Single side-chain changes in a minibinder against a MarR family protein

The binder covers a surface formed by two helical stretches of its target, a MarR family protein from Chitinibacteraceae. Much of this surface is alanine, with leucine, glycine and proline among the other residues and acidic side chains toward the edges. The binder is a 63-residue helical miniprotein that meets it with helices 1 and 3. All structures and binding effects described here are inferred by computation, and none has been observed experimentally.

Target sequence: MNPKHLNEAQELLFYAYRAFTAAPDALLDERGWNRVHHRLLHFINRDPGISVNGLLEKLGVSKQAVHGPLKALVDAGLVQSMADEEDRRVKCLTLTPAGEQLEAALSGPQYALLNEVFDTAGAQAVAGWQTVMRALAASALADVA

Starting binder sequence: NDRRVFTLLVFAFAAYMVTGDAEAALRSLEETWERYRSDDPFVKNHYERFRRVLRRKVAEAAQ

Computed backbone of the complex, before any changes:
């Protein structure tokens, strides 16, 4: 194994993450919010009706890490919390129309970046990238900073 | 400064994501760039990407 290639891989992850998050972070910063707020909006959007515990499992974080950010999103009218019909102790989450609009505004620039990069790189490169990313994700759940 | 210019460009693009009005977003984006231009390659690259996306959407709407 050549250490030069591994050092480059570390640097590419850092630069790619900066490029990927720069635009949504600009919008989040205006509200005093961070990556946790965007991740909450993202996963609730992907799985409307997800329970709070289901959301914690997808994020790989403690309830304490999301409590404040989740409360902020509910208080701002972006997330709705409802009791489950079959077990009212379970809270299920959906985005309000305003929450859907903010999630679209946050994710749209990221989709624009990925679409251009994937189109330029081509299908084989994207498949190779997916193989590597799935292997990294399976080896560890990322902690939210 | 470059950070403020970047934020303004993102707001112009985000308006399209919310409203669906690519022509209005493109005008806002290009007006922002004309007024505040940045020499920072990071900011310029994002401007050009947003502009390409919006121009494509405008063309698609016009058929």
């Amino acid at each position: 194994m050549n250490p030069k290639h591994l050092n480059e891989a570390q640097e590419l992850l850092f630069y790619a993450y900066r490029a990927f998050t720069a635009a949504p972070d600009a919008l989040l910063d205006e509200r005093g919010w961070n990556r946790v707020h965007h991740r909450l909006l993202h996963f609730i959007n992907r799985d409307p009706g997800i329970s709070v515990n289901g959301l914690l499992e997808k994020l790989g974080v403690s309830k304490q890490a999301v409590h404040g950010p989740l409360k902020a999103l509910v208080d701002a009218g972006l997330v709705q919390s409802m009791a489950d019909e079959e077990d009212r102790r379970v809270k299920c989450l959906t985005l309000t129309p305003a929450g859907e609009q903010l999630e679209a505004a946050l994710s749209g620039p990221q989709y624009a970046l990925l679409n251009e990069v994937f189109d330029t790189a081509g299908a084989q490169a994207v498949a190779g990238w997916q193989t590597v990313m799935r292997a990294l994700a399976a080896s560890a759940l990322a902690d939210v900073a | 400064n470059d950070r403020r210019v970047f934020t303004l460009l993102v707001f112009a693009f985000a308006a399209y994501m919310v409203t669906g009005d690519a022509e209005a977003a493109l005008r806002s984006l290009e007006e922002t760039w004309e007024r505040y231009r940045s020499d920072d390659p990071f900011v310029k690259n994002h401007y050009e990407r947003f502009r390409r996306v919006l121009r494509r959407k405008v063309a698609e709407a016009a058929q």

In the starting model, binder helix 1 runs across both stretches, from target A22, A23, A26, L27 and E30 on one side to Q101, A104, A105, G108 and P109 on the other. Helix 3 lies alongside it and reaches target A22, P109, L113 and E116. Each design below makes one change to the binder and is compared with the incumbent, the best design up to that point.

1. Predicted binding affinity following V18N turns out lower. In the incumbent, V18 on binder helix 1 rests against target Q101, at one end of the interface. The asparagine variant cannot be placed on the target with confidence, so its contacts are unknown. Asparagine is close to valine in size but polar, and the loss of a small nonpolar contact is a plausible cause. V18 stays.

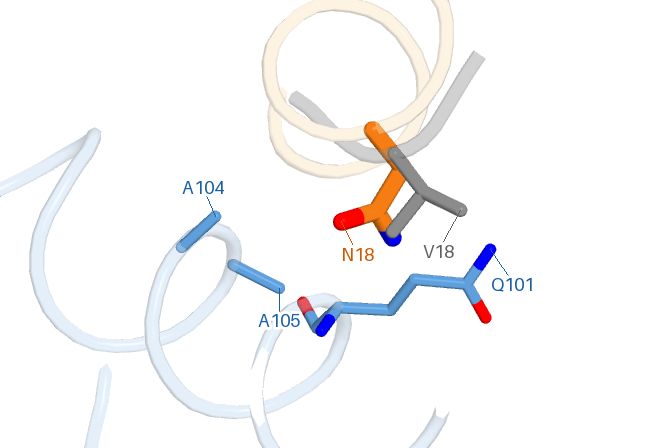
The V18N site with target Q101, A104 and A105, showing the old side chain in gray, the new one in orange and the target's residues in blue. Here and below, any dashes link polar atoms that lie close in one sampled model; only those that persist from model to model count as bonds in the text.

2. Predicted affinity for the R52N variant stays about the same. R52, on binder helix 3, forms a salt bridge with target E116, whereas the shorter, neutral asparagine makes no lasting contact with the target. The bridge therefore seems to add little in this setting, perhaps because binder R49 pairs with the same glutamate. With nothing gained, the incumbent keeps R52.

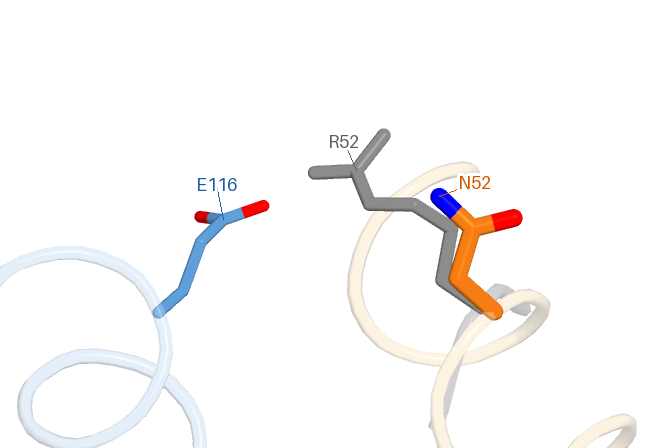
The R52N site with target E116.

3. F6G is probably a worse binder, according to the prediction. The ring of F6, on helix 1, lies across target A22, A23 and A26, whose short side chains leave a shallow nonpolar surface for it to cover. Glycine has nothing to cover that surface with and also tends to destabilize a helix. Either effect could contribute, and the variant yields no dependable pose that would separate them. F6 is retained.

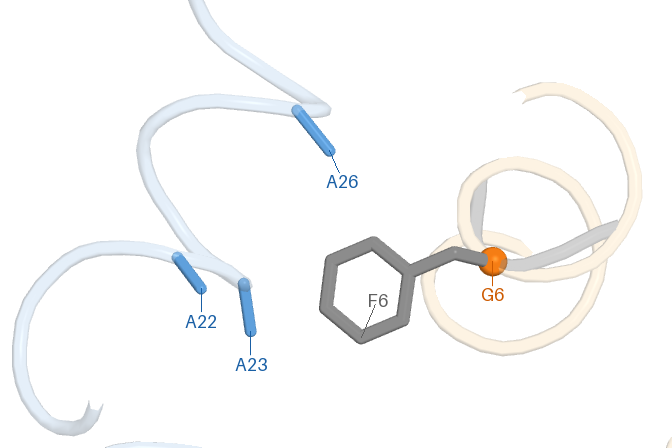
The F6G variant laid onto the earlier design's pose, with target A22, A23 and A26.

4. In the presence of R49M, modelled binding to the target appears enhanced. R49, on helix 3, lies against target L113 and E116 and forms a salt bridge with the latter. Methionine gives up the bridge, keeps contact with both residues and extends to target A112, while binder V53 comes to rest against E116. The likely explanation is that this position faces a mainly nonpolar patch, which a flexible, uncharged side chain suits better than a charged one. The R49M design becomes the incumbent.

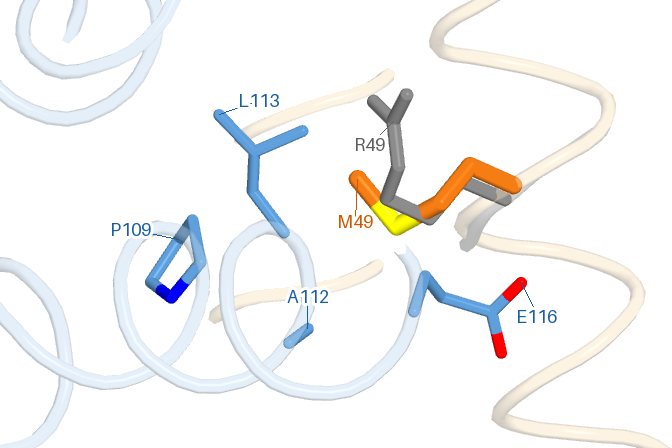
The R49M site with target P109, A112, L113 and E116.

5. The V10Y variant is predicted to bind the target far less tightly than the incumbent. V10 sits in the middle of the binding face of helix 1, against target A23 and L27. Tyrosine is much larger and carries a hydroxyl that is costly to bury without a partner. No reliable pose emerges for the variant, so crowding is an inference, but it is a reasonable one where the helices approach so closely. V10 remains.

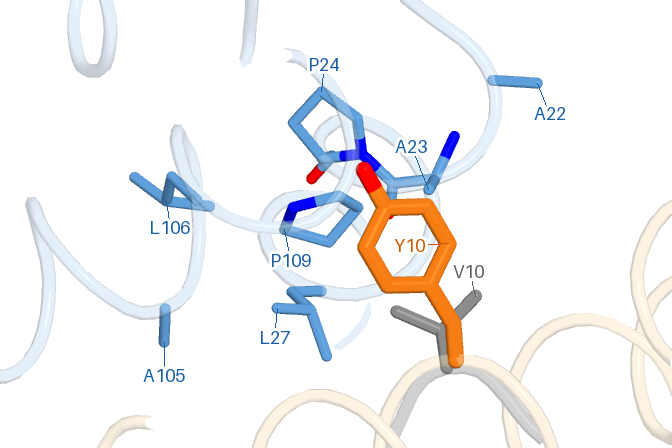
The V10Y variant laid onto the earlier design's pose, with target A22, A23, P24, L27, A105, L106 and P109.

6. F13V renders the binder much less sticky toward the target in the prediction. In the incumbent, F13 on helix 1 covers target P109 and A112. An aromatic face makes a good partner for a proline ring, and the short, branched side chain of valine probably cannot span the same distance. The variant's placement is too uncertain to show what contact survives. The change is dropped.

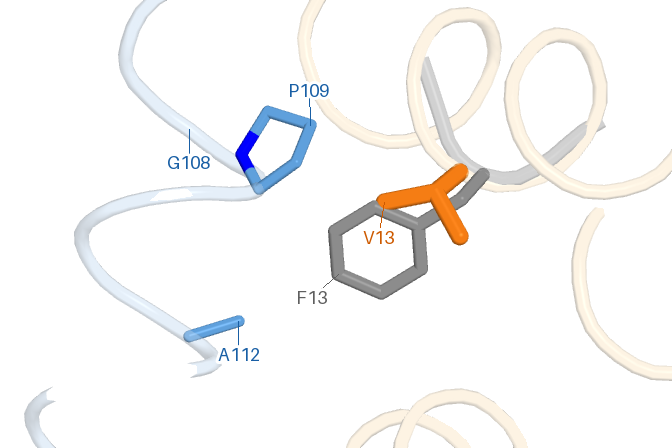
The F13V site with target G108, P109 and A112.

7. Computed binding affinity following R56Y turns out lower. R56, farther along helix 3, forms a salt bridge with target E116 in the incumbent. Tyrosine finds no consistent partner on the target, and binder V53 also loses its contact with E116. A long, positively charged side chain appears to suit this acidic edge better than a neutral ring. The contrast with R52N suggests that bridges to one glutamate need not be equally valuable, although the two changes differ in both substitute and background. R56 is kept.

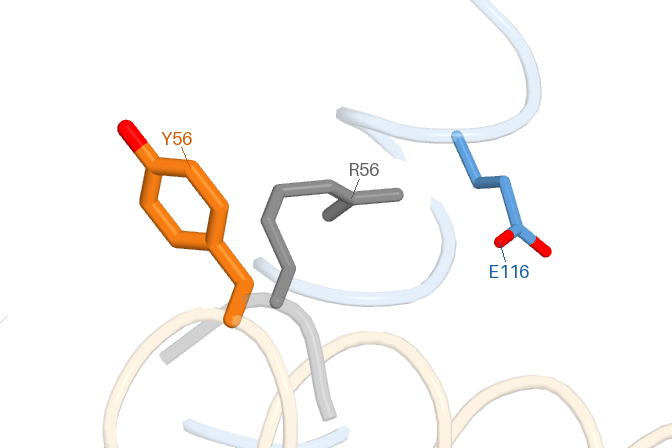
The R56Y site with target E116.

8. Predicted affinity for the A14L variant goes down sharply. A14 lies one turn beyond V10 on helix 1 and touches target A105. Alanine against alanine implies a narrow gap between the chains, and leucine probably does not fit without pushing them apart. The variant has no trustworthy pose in which to check this. Together with V10Y, the result suggests that this part of the helix needs small side chains, and A14 stays.

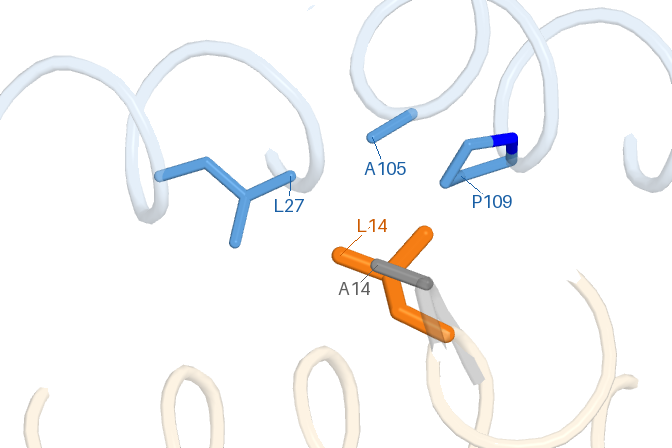
The A14L site with target L27, A105 and P109.

9. The prediction marks F11K as probably a better binder. F11, on helix 1, lies against target L27 and E30. Lysine gives up L27 but still runs along E30 and now forms a salt bridge with it; elsewhere, binder M17 loses contact with target A105. A polar side chain seems to suit this acidic border better than a hydrophobic ring, though this design alone cannot say whether the bridge or the removal of the ring matters more. F11K joins R49M in the incumbent.

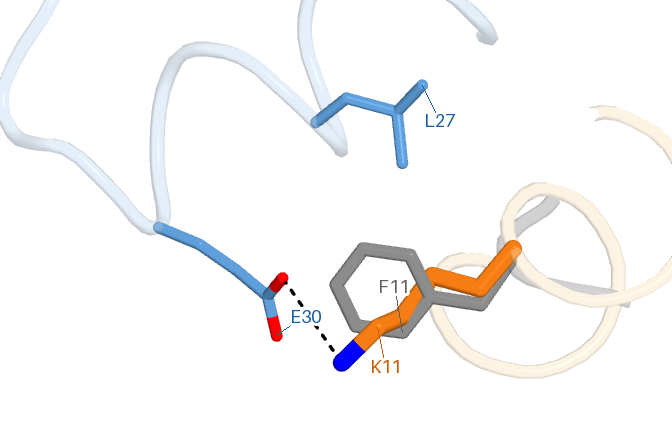
The F11K site with target L27 and E30.

10. In the presence of R3K, predicted binding appears essentially unaffected. R3, near the start of helix 1, forms a salt bridge with target D29. Lysine keeps the positive charge but only grazes the aspartate. A close ion pair is apparently not needed here, possibly because water competes well for charges at the rim of an interface. The incumbent retains R3.

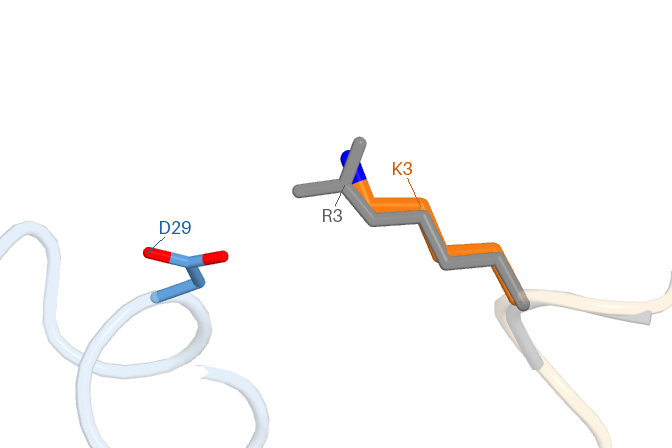
The R3K site with target D29.

11. The F42M variant is expected to bind about as tightly as the incumbent. F42, on helix 3, contacts target A19 and A22, while methionine keeps only a glancing contact with A22. The reduced packing carries no evident cost, which suggests that this ring is peripheral to the interface. The change brings no advantage either, and F42 stays.

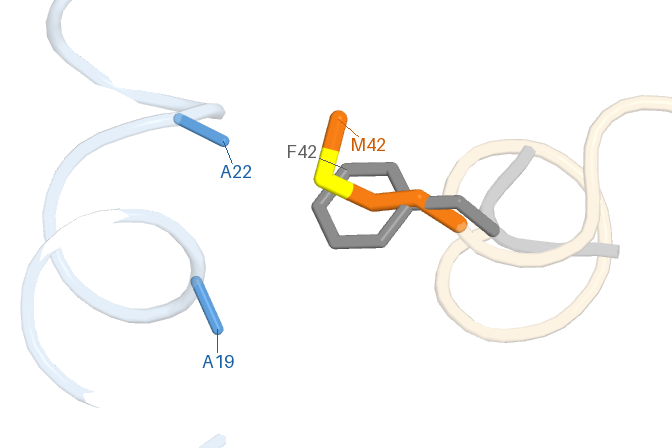
The F42M site with target A19 and A22.

12. H46F renders the binder stickier toward the target in the model. H46, one turn from F42 on helix 3, only brushes target A19, whereas phenylalanine settles firmly against it. The alanine side chain offers no hydrogen-bonding partner for the nitrogens of histidine, so a somewhat larger, wholly nonpolar ring is plausibly the better match. H46F is carried forward with F11K and R49M.

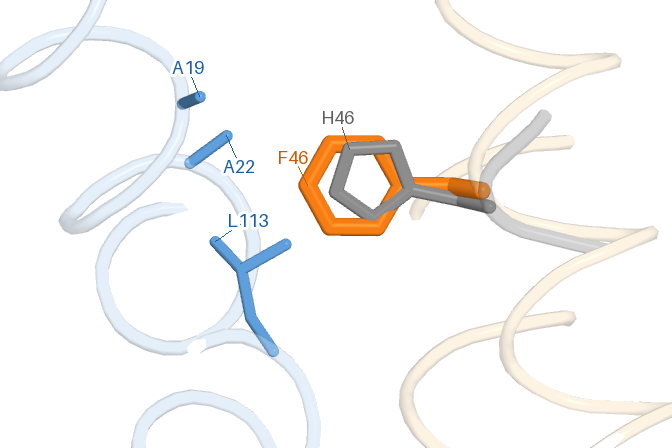
The H46F site with target A19, A22 and L113.

13. Modelled binding affinity following F6Y turns out lower. Tyrosine preserves the contacts of F6 with target A22, A23 and A26 and adds a hydrogen bond to the backbone of A23. Elsewhere, however, binder F50 loses contact with target P109. Accommodating the hydroxyl may cost more in desolvation or nearby packing than the bond returns, so an added hydrogen bond is not in itself evidence of improvement. F6 is kept.

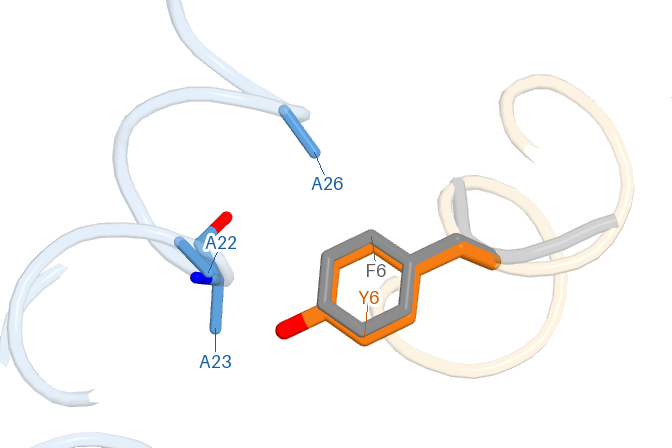
The F6Y site with target A22, A23 and A26.

14. Predicted affinity for the F50L variant goes down by a large margin. F50, on helix 3, meets target P109, the proline that binder F13 also covers. Leucine is still hydrophobic but lacks the reach and flat face of the ring, and the variant does not settle into a credible pose. Shape evidently counts as well as hydrophobicity, although the ring may be supporting the binder's own helix packing as much as the interface. F50 remains.

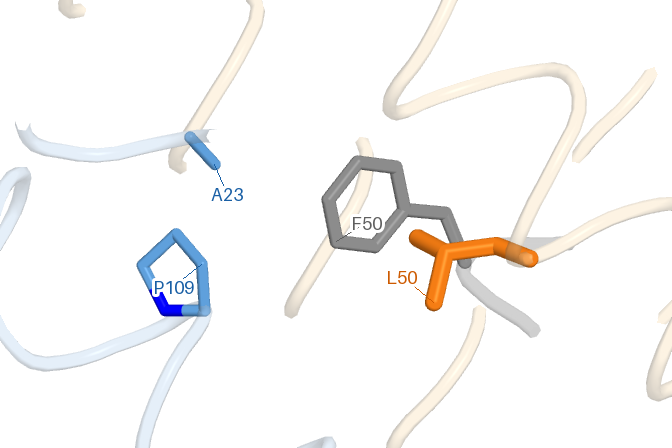
The F50L site with target A23 and P109.

15. M17F is computed to be, in all likelihood, a better binder. M17, on helix 1, touches target A104 and G108; phenylalanine covers G108 and P109 instead. Binder V18 gains contact with target A105, while binder F42, M49 and F50 lose their contacts with target A19, A112 and P109, respectively. Glycine leaves the helix backbone exposed, and a flat ring lying over it and the adjacent proline plausibly outweighs those losses. M17F enters the incumbent alongside F11K, H46F and R49M.

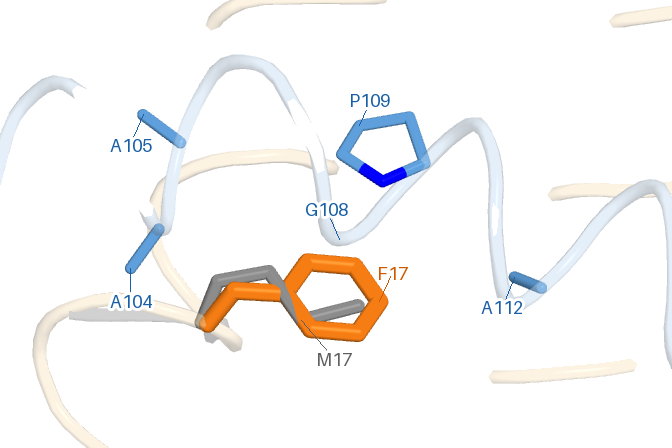
The M17F site with target A104, A105, G108, P109 and A112.

16. In the presence of K11R, computed binding appears much as before. Arginine forms a salt bridge with target E30, just as lysine does at this position on helix 1. Both side chains are long, flexible and positive, and the site shows no apparent preference between them. K11 stays in the incumbent.

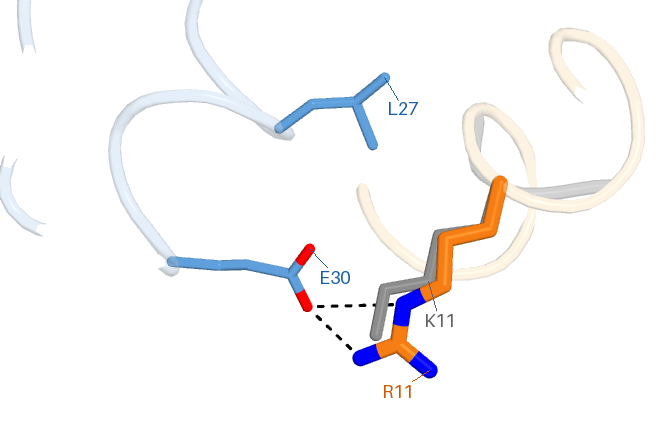
The K11R site with target L27 and E30.

17. The K11Q variant is predicted to hold the target about as tightly as the incumbent. Neutral glutamine loses the salt bridge with target E30 and makes only light contact with L27 and E30. This clarifies design 9: since lysine, arginine and glutamine perform alike, the earlier gain probably owes more to replacing phenylalanine with a polar side chain than to the ion pair. K11 is again retained.

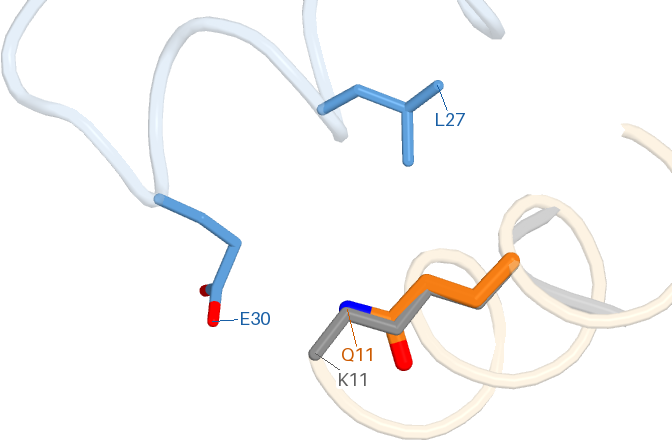
The K11Q site with target L27 and E30.

18. F46L renders the binder far less sticky toward the target, as modelled. In the incumbent, F46 on helix 3 covers target A19 and A22, but leucine maintains no regular contact with the target. Binder F42 regains target A19 and binder V53 reaches target A112, without making up the loss. Read with design 12, this suggests that the position needs both nonpolar character and the reach of a ring; phenylalanine supplies both and is kept.

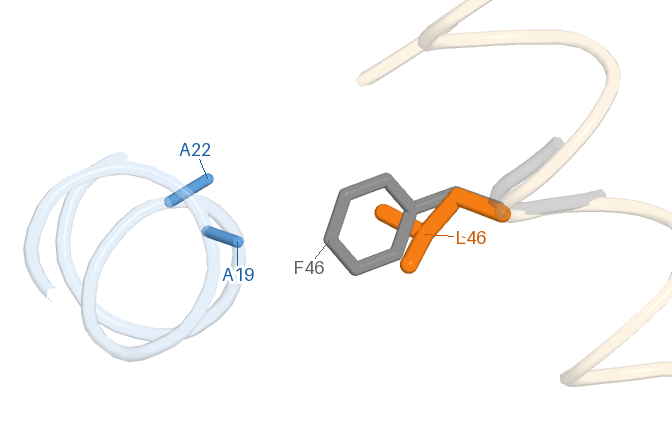
The F46L site with target A19 and A22.

19. Predicted binding affinity following F6W turns out much lower. Where F6 covers target A22, A23 and A26, tryptophan retains only A22, and the binder shifts on the target. Binder V10 gains target A22 and loses L27, while binder A14 picks up target A23 and L27. The salt bridge from binder R3 to target D29 disappears, as does the contact of binder T7 with target E30. The larger ring system appears not to fit in the original pose. Phenylalanine, which fares better here than glycine, tyrosine or tryptophan, stays.

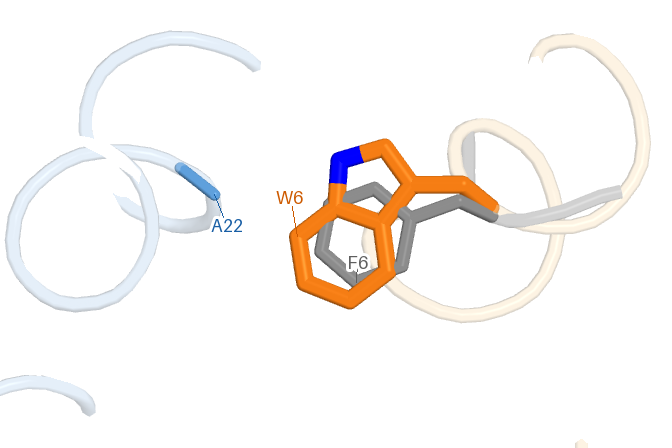
The F6W site with target A22, the old binder laid onto the new pose.

The best design overall is design 15, which carries F11K + M17F + H46F + R49M. It is predicted to bind far better than the starting design, and its interface is modelled with confidence.

Final binder sequence: NDRRVFTLLVKAFAAYFVTGDAEAALRSLEETWERYRSDDPFVKNFYEMFRRVLRRKVAEAAQ

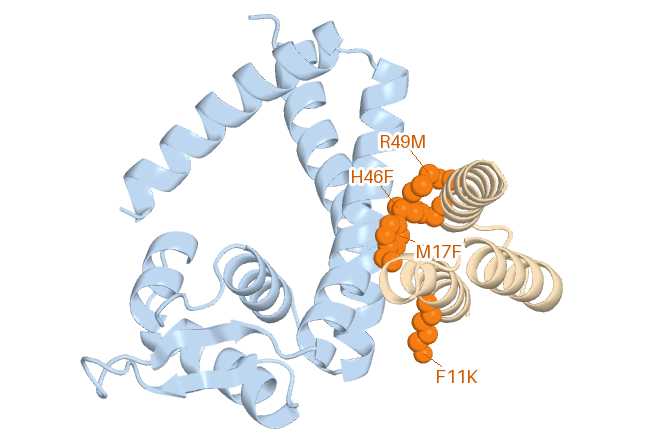
The whole final complex, with the target in pale blue, the binder in pale orange and the side chains that differ from the start as orange spheres.

For this target, the predictions favor a nonpolar binding face in which flat rings cover the shallow parts of the surface. Phenylalanine is preferred at binder position 6, over target A22, A23 and A26; at 46, over target A19 and A22; and at 13 and 17, around target G108, P109 and A112. It is also preferred at binder position 50, although that ring has no direct target contact in the final model. Between the rings, binder V10 and A14 should stay small where they face target A23, L27 and A105. Valine suits position 18, and methionine suits position 49 beside target L113.

At the acidic edges, the predictions favor a polar side chain at binder position 11, charged or not, and arginine over tyrosine at 56, facing target E116. Positions 3, 42 and 52 each tolerate the one substitute tried. The changes to avoid are added bulk at 10 or 14, smaller aliphatic replacements for the rings at 13, 46 or 50, asparagine at 18, and glycine or an enlarged ring at 6. Overall, close nonpolar fit appears to count for more in predicted affinity than an additional salt bridge or hydrogen bond.